Target, a galectin-3-like protein from Engraulis encrasicolus, or possibly one domain of it: MGQTINLTAMTPLTPDQTLEVSGIIPAKAKYITLGLGKNMNDLAFYMEVRFEKNELVFNTREDCNWGKEIVKANPFVEGGRFEVRVDYTEHNFVAIINGKETTIPNKKKIYKTEMVLLNCDLILQGFNVKPTH

Starting binder, a nanobody of 122 residues: QVQLQESGGGLVQAGGSLRLSCAASGNISGILNMGWYRQAPGKEREFVASIFTDDNTDYADSVKGRFTISRDNAKNTVYLQMNSLKPEDTAVYYCAVSLTLMPKSEDDYSYWGQGTQVTVSS

A model of the two together, with the target as the first chain:
Amino acid sequence: MGQTINLTAMTPLTPDQTLEVSGIIPAKAKYITLGLGKNMNDLAFYMEVRFEKNELVFNTREDCNWGKEIVKANPFVEGGRFEVRVDYTEHNFVAIINGKETTIPNKKKIYKTEMVLLNCDLILQGFNVKPTH
Amino acid sequence: QVQLQESGGGLVQAGGSLRLSCAASGNISGILNMGWYRQAPGKEREFVASIFTDDNTDYADSVKGRFTISRDNAKNTVYLQMNSLKPEDTAVYYCAVSLTLMPKSEDDYSYWGQGTQVTVSS
């Protein structure tokens, strides 16, 4: 069952906006990736769920170079719901998963992202950009 | 399900060139990276080169300047042009695809080809 999605949306986000992504994780899912930035070489926020390694990883990418990983336990289960909220603030991206926050500093001082990357084993149900407040 | 078919391997004299091809078919919509690994007898499989869907490339230090990876979007095919071949390049070359932008090791490649033998004689 080929449910892999490769979505590159030129949907800009600015501070005080929130991205919400939701869907159903299929059996035998391998990866869910979510990126926000100027392009694939410059991602102010990158999140990757690795089901085989059972990890949730955050990183940034600057001029094709990855920064230091933040590695957490994978909070998602195959066949379950995927729900992620990312609050974009002037100084941070705040990922909120099951009420738990992970803060990724906006070190590059990007005032506007130009691209949302979603590449995933996901049955997509929601993709929303809205004011944070 | 992605199927990968390598071709272009063979026997070549040191200093020669070969061009490997890898055609991808099946459910290819989620592929973010296609690459080449190689494995010499008695050694661990090692990274050679990869190319992303935005045409960014990565190379192992041992092949930089000698090998060039490229792709043909219309045919879902990647190529590895191998120049100035050395006996140390002798290996089975495997094509692989990844669904992540951060493939760090062979474990991050989800689908693999059968391999094609490259033999560089001195």

The site lay across several target strands, which carried Y31, Y46, E48, N59, R61, L117, N119 and D121, and adjoining loops, which carried T4, M40, N41, W66 and E69. Residues were numbered sequentially along each chain, without an antibody numbering scheme. All structures and binding effects described here were predicted, and none were measured. The starting nanobody, which had no reliable pose on the target, served as the first running best.

K104Y, in CDR3, was computed to be unfavorable. It traded a flexible positive side chain for an aromatic one, but neither version docked convincingly, so contacts offered no explanation.

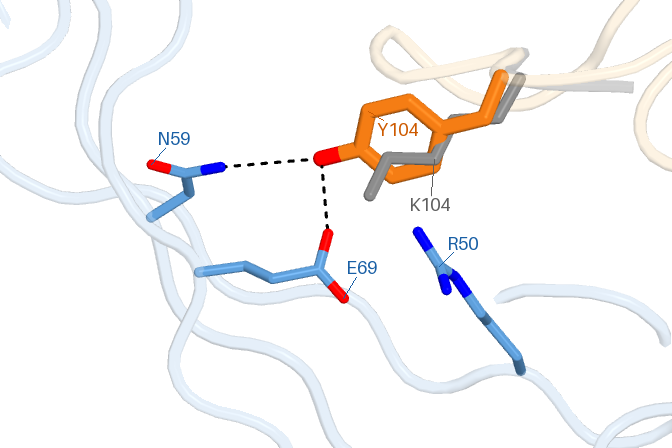
K104Y near target R50, N59 and E69, with the old side chain in gray, the new one in orange and target residues in blue. Throughout, dashed lines are the polar contacts of just the one model drawn; only those that persist from model to model count as bonds in the text.

M102L, also in CDR3, scored below the starting design. Leucine kept the position hydrophobic while adding a branch, and the pose remained uncertain.

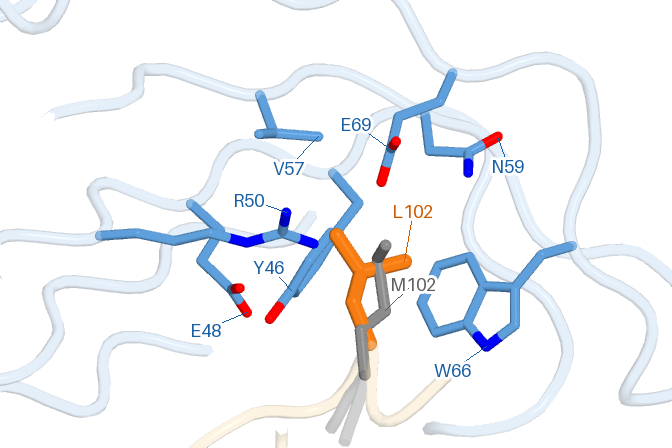
M102L with target Y46, V57, N59 and W66.

Next door, L101K was computed to be unfavorable. A charge replaced a nonpolar side chain, with no dependable placement before or after.

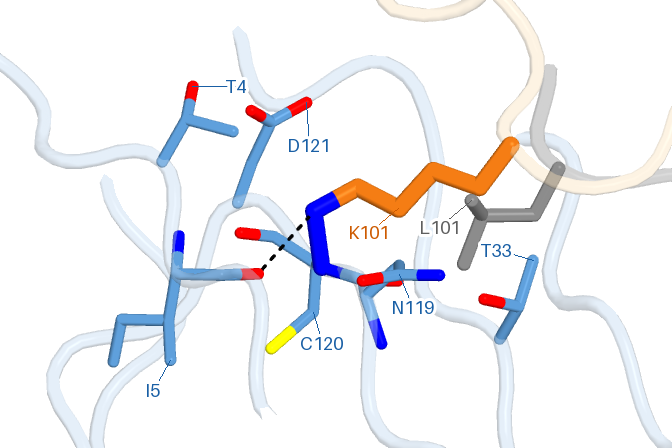
L101K with target T33, N119 and D121, the old binder superimposed on the new pose.

L101W scored below the start as well. The large indole ring did no more than lysine to settle the nanobody on the target.

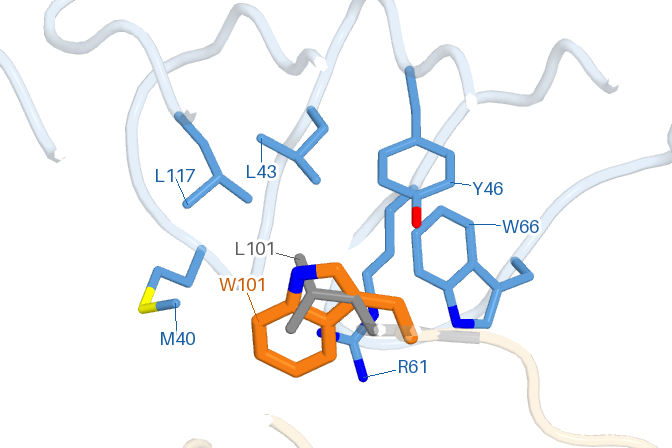
L101W with target M40, Y46, W66 and L117.

A mutant combining S29T in CDR1 with M102L and D107N in CDR3 was computed to be unfavorable. Adding a methyl group and removing a negative charge did not rescue M102L, and the binding mode stayed unresolved.

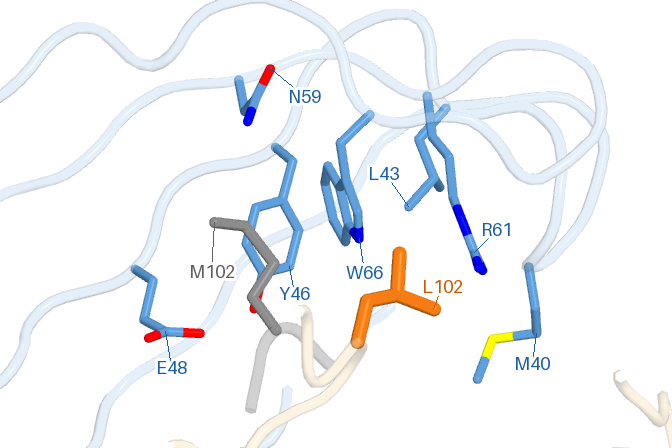
M102L in the mutant with S29T and D107N, near target Y46, E48 and W66.

N56H in CDR2, together with M102L and D107Q, also scored below the start. There were again no trustworthy contacts to interpret.

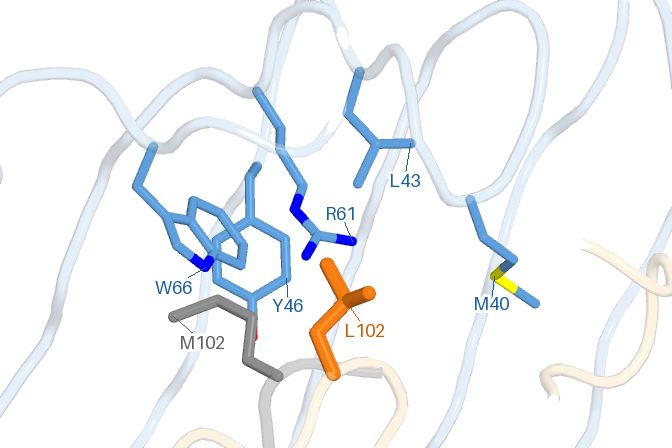
M102L in the mutant with N56H and D107Q, near target Y46, R61 and W66, the old binder superimposed on the new pose.

G30F, in CDR1, scored about level with the start. The new ring rested against target T4, and the residue's backbone hydrogen-bonded to target N119. These contacts brought no clear gain, and the mutation was not kept.

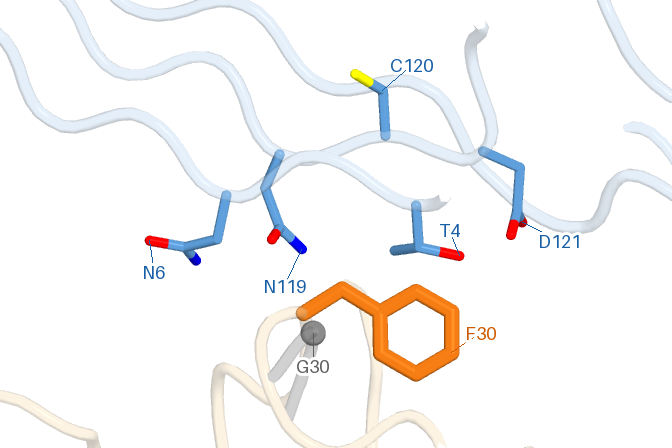
G30F with target T4, N119, C120 and D121.

T53I, in CDR2, was computed to be roughly neutral. Exchanging a hydroxyl for a nonpolar group left the pose undefined, and the starting design remained the running best.

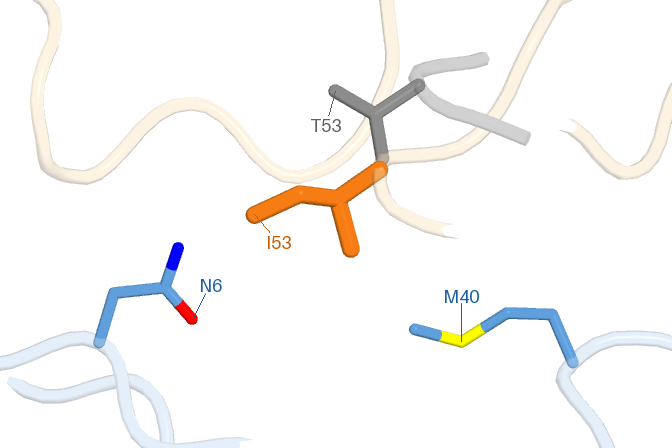
T53I with target N6 and M40.

The combination of G30R in CDR1, F52Y in CDR2 and S110D in CDR3 scored above the start and became the running best. The nanobody now had a defined pose. Its R30 lay against target T4, N119 and C120, hydrogen-bonded to N119 through both backbone and side chain, bonded to the C120 backbone, and formed a salt bridge with D121. Arginine's length and charged tip plausibly let it use polar partners that phenylalanine could not. Binder Y52 packed against target M40 and hydrogen-bonded to R61, while binder D110 paired with target K30. The three mutations arrived together, so their shares of the gain were unknown.

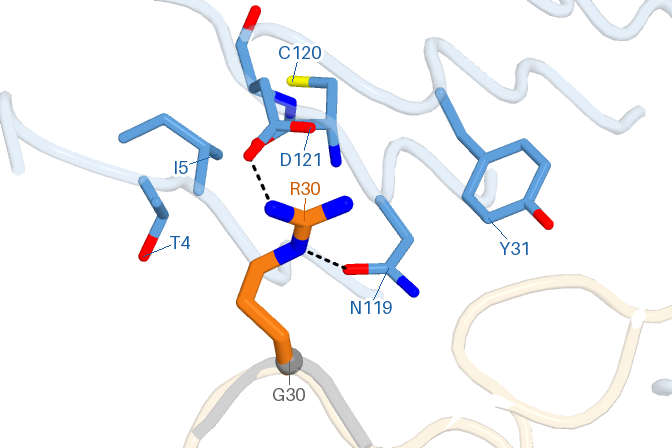
G30R with target T4, N119, C120 and D121.

D58I in CDR2, with M102E and D110L in CDR3, was computed to be unfavorable. In the running best, the two aspartates had formed salt bridges with target R61 and K30, and M102 had nestled among target Y46, V57, N59 and W66. The mutant lost its defined pose. Removing both ion pairs and putting a charge into partly aromatic surroundings could each have contributed.

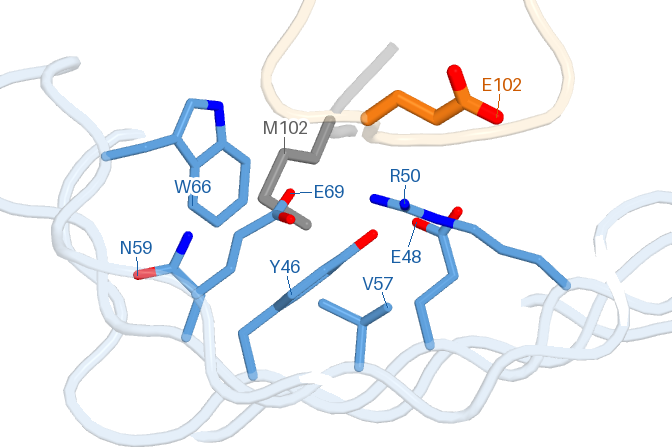
M102E with target Y46, E48, V57 and W66.

R30S, joined by D54I and N56Q in CDR2, scored far below the running best. Binder R30 had held its network around target N119 and D121, D54 had touched target M40 and hydrogen-bonded to its backbone, and N56 had leaned on target N41. No reliable pose survived. Serine could not match arginine's reach or charge, and isoleucine had no side-chain hydrogen bond to offer, so two attachment points were probably weakened at once.

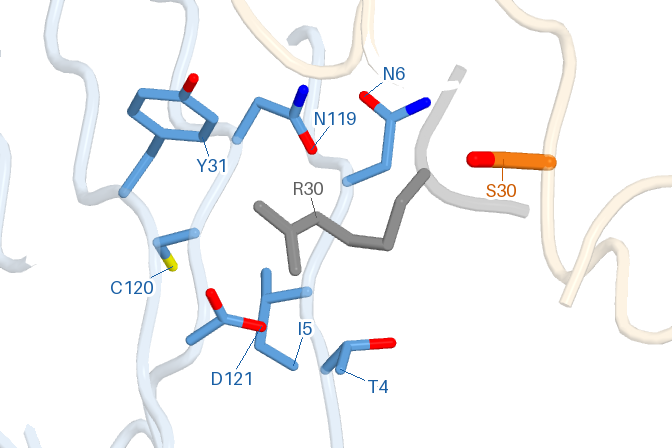
R30S with target T4, N119 and D121, the mutant superimposed on the earlier design's pose.

A mutant carrying N56S, plus P103V and K104Y in CDR3, scored far above the running best and replaced it. Binder K104 had formed a salt bridge with target E69 but sat close to the like charge of R50. Y104 instead hydrogen-bonded to target N59 and E69 and packed against W66 and E69, which suggested that a neutral, polar ring suited this patch of mixed charge. S56 only grazed target N39, M40 and N41, and V103 brushed W66, where proline had made no lasting contact. Elsewhere, binder T100 gained packing with target T33 and E48 but lost its hydrogen bond to E48, M102 also reached E48, and binder D108 lost a salt bridge with target K53. K104Y alone had been unfavorable in the starting design, so any benefit from it apparently depended on the earlier or accompanying mutations.

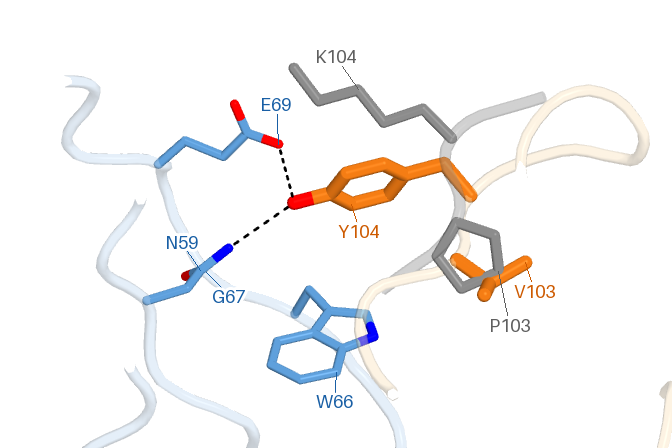
K104Y and P103V with target N59, W66 and E69, the old binder superimposed on the new pose.

I31V in CDR1, with Y52R and D54N in CDR2, was computed to be strongly unfavorable. Binder R52 placed a positive charge near target R61, giving up tyrosine's hydrogen bond to it and the packing on M40. N54 still touched M40 but no longer bonded to its backbone, and V31 lost isoleucine's faint contact with target N6. Binder L32, T57 and D58 also lost contacts with target L117, N41 and C64, respectively, although T100 regained its bond to E48. Repulsion from R61 was a likely contributor, but it was not isolated.

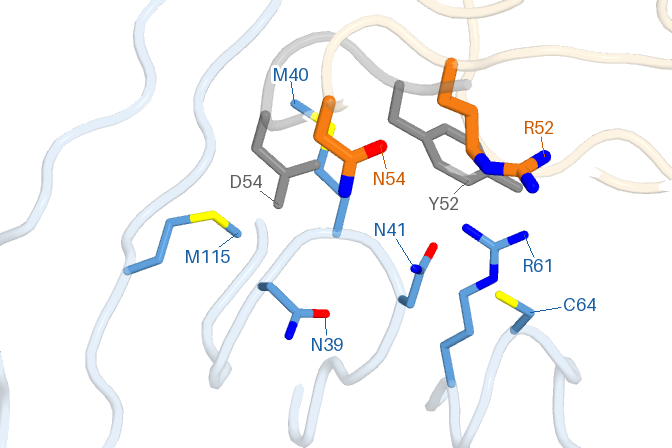
Y52R and D54N with target M40, N41 and R61.

L99F, in CDR3, was computed to be favorable and was carried forward into the running best. Leucine and phenylalanine both packed against target Y31 and made a backbone hydrogen bond to N119. The unchanged contacts did not explain the gain, though a flat ring may have fitted the tyrosine better.

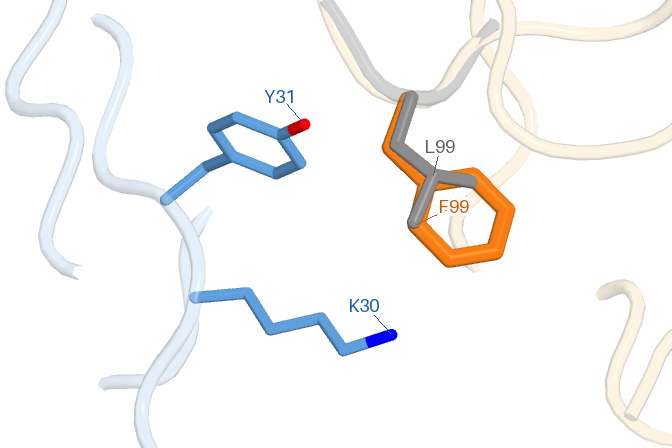
L99F with target K30 and Y31.

R30M, I31L and Y52M together scored below the running best. Binder M30 still lay along target T4, N119 and C120 and touched D121, but arginine's hydrogen bonds and salt bridge were gone. Likewise, M52 kept the contact with target M40 without the bond to R61. L31 made no steady contact. Binder D58 lost its salt bridge with R61 and L32 its packing on target L117, while S56 gained contact with N41. The pattern suggested that packing could not substitute for the polar interactions.

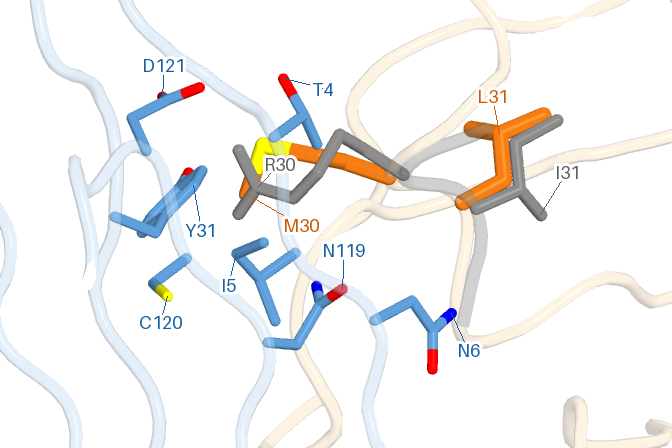
R30M and I31L with target T4, N6, N119 and D121.

L32F in CDR1, with L101V and V103Y in CDR3, was computed to be strongly unfavorable. Binder L101 had spanned target M40, Y46, W66 and L117. The shorter valine kept the backbone bond to Y46 but reached only Y46 and W66. F32 added target M40 to leucine's contacts with L117 and N119, and Y103 merely skimmed R61 and W66. Binder R30 lost its packing and backbone bond with N119, while T100 lost contact with target T33 and gained hydrogen bonds to Y46 and E48. An underfilled hydrophobic patch and a bulkier residue displacing CDR1 were both plausible causes.

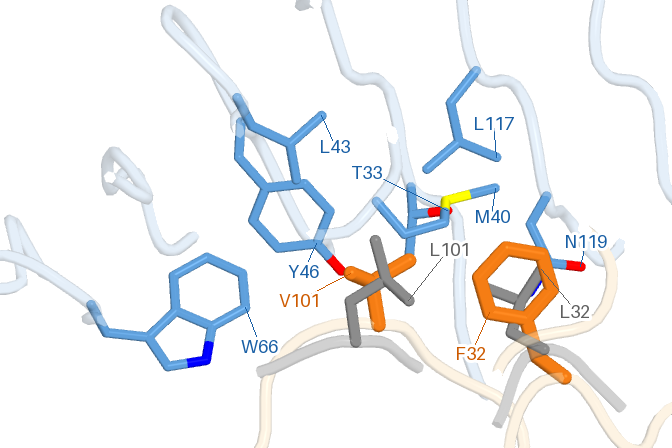
L101V and L32F with target M40, Y46, W66 and L117.

S56T scored below the running best. Serine had only lightly touched the target's N39 to N41 loop, whereas threonine packed against N39. The closer contact did not help, perhaps because a branched side chain fitted poorly there.

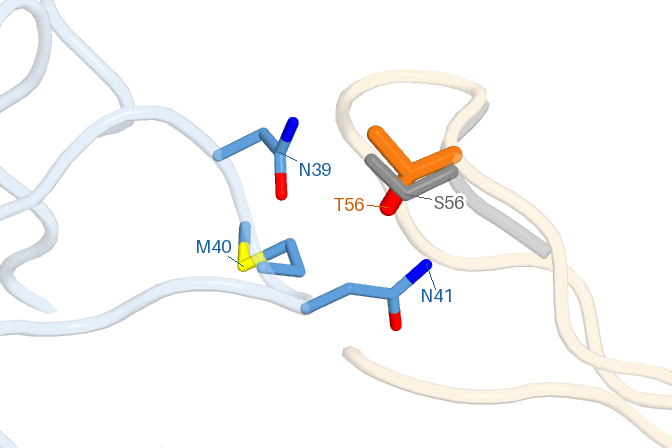
S56T with target N39, M40 and N41.

The best design overall was therefore the one completed by L99F, carrying G30R, F52Y, N56S, L99F, P103V, K104Y and S110D. It scored far above the start, and its predicted interface was of moderate confidence.

Final binder: QVQLQESGGGLVQAGGSLRLSCAASGNISRILNMGWYRQAPGKEREFVASIYTDDSTDYADSVKGRFTISRDNAKNTVYLQMNSLKPEDTAVYYCAVSFTLMVYSEDDYDYWGQGTQVTVSS

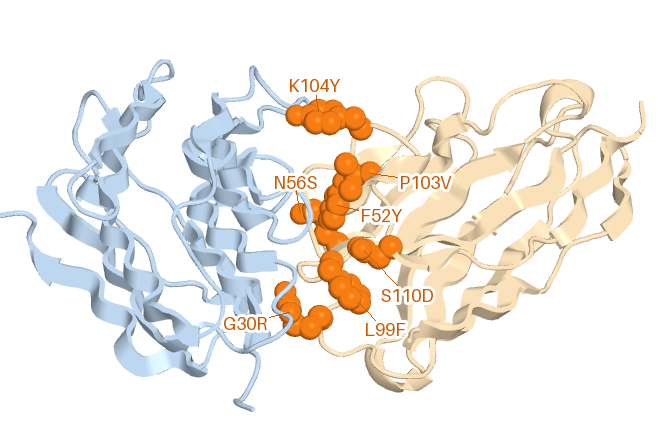
The final complex, with the target in pale blue, the binder in pale orange and side chains that differ from the start as orange spheres.

The predictions favored a hydrophobic CDR3 center flanked by specific polar contacts. At the center, they favored an aromatic ring at binder 99 against target Y31, leucine at 101 across M40, Y46, W66 and L117, and methionine at 102 beside Y46, V57 and W66. Tyrosine at 104 added packing on W66 and hydrogen bonds to N59 and E69. In CDR1, the preferred residues were arginine at 30, reaching target N119, C120 and D121, and leucine at 32 against L117. In CDR2, they were tyrosine at 52 and aspartate at 58 for target R61, aspartate at 54 for the M40 backbone, and a small serine at 56. Binder D110 ended up hydrogen-bonded to target Y31.

The predictions argued against a positive charge facing target R61, nonpolar replacements for the polar anchors, a shorter side chain at binder 101, a charge at 102 and threonine at 56. Only the preferences for F99 and S56 came from single mutations in a design with a defined pose, so the rest were less certain.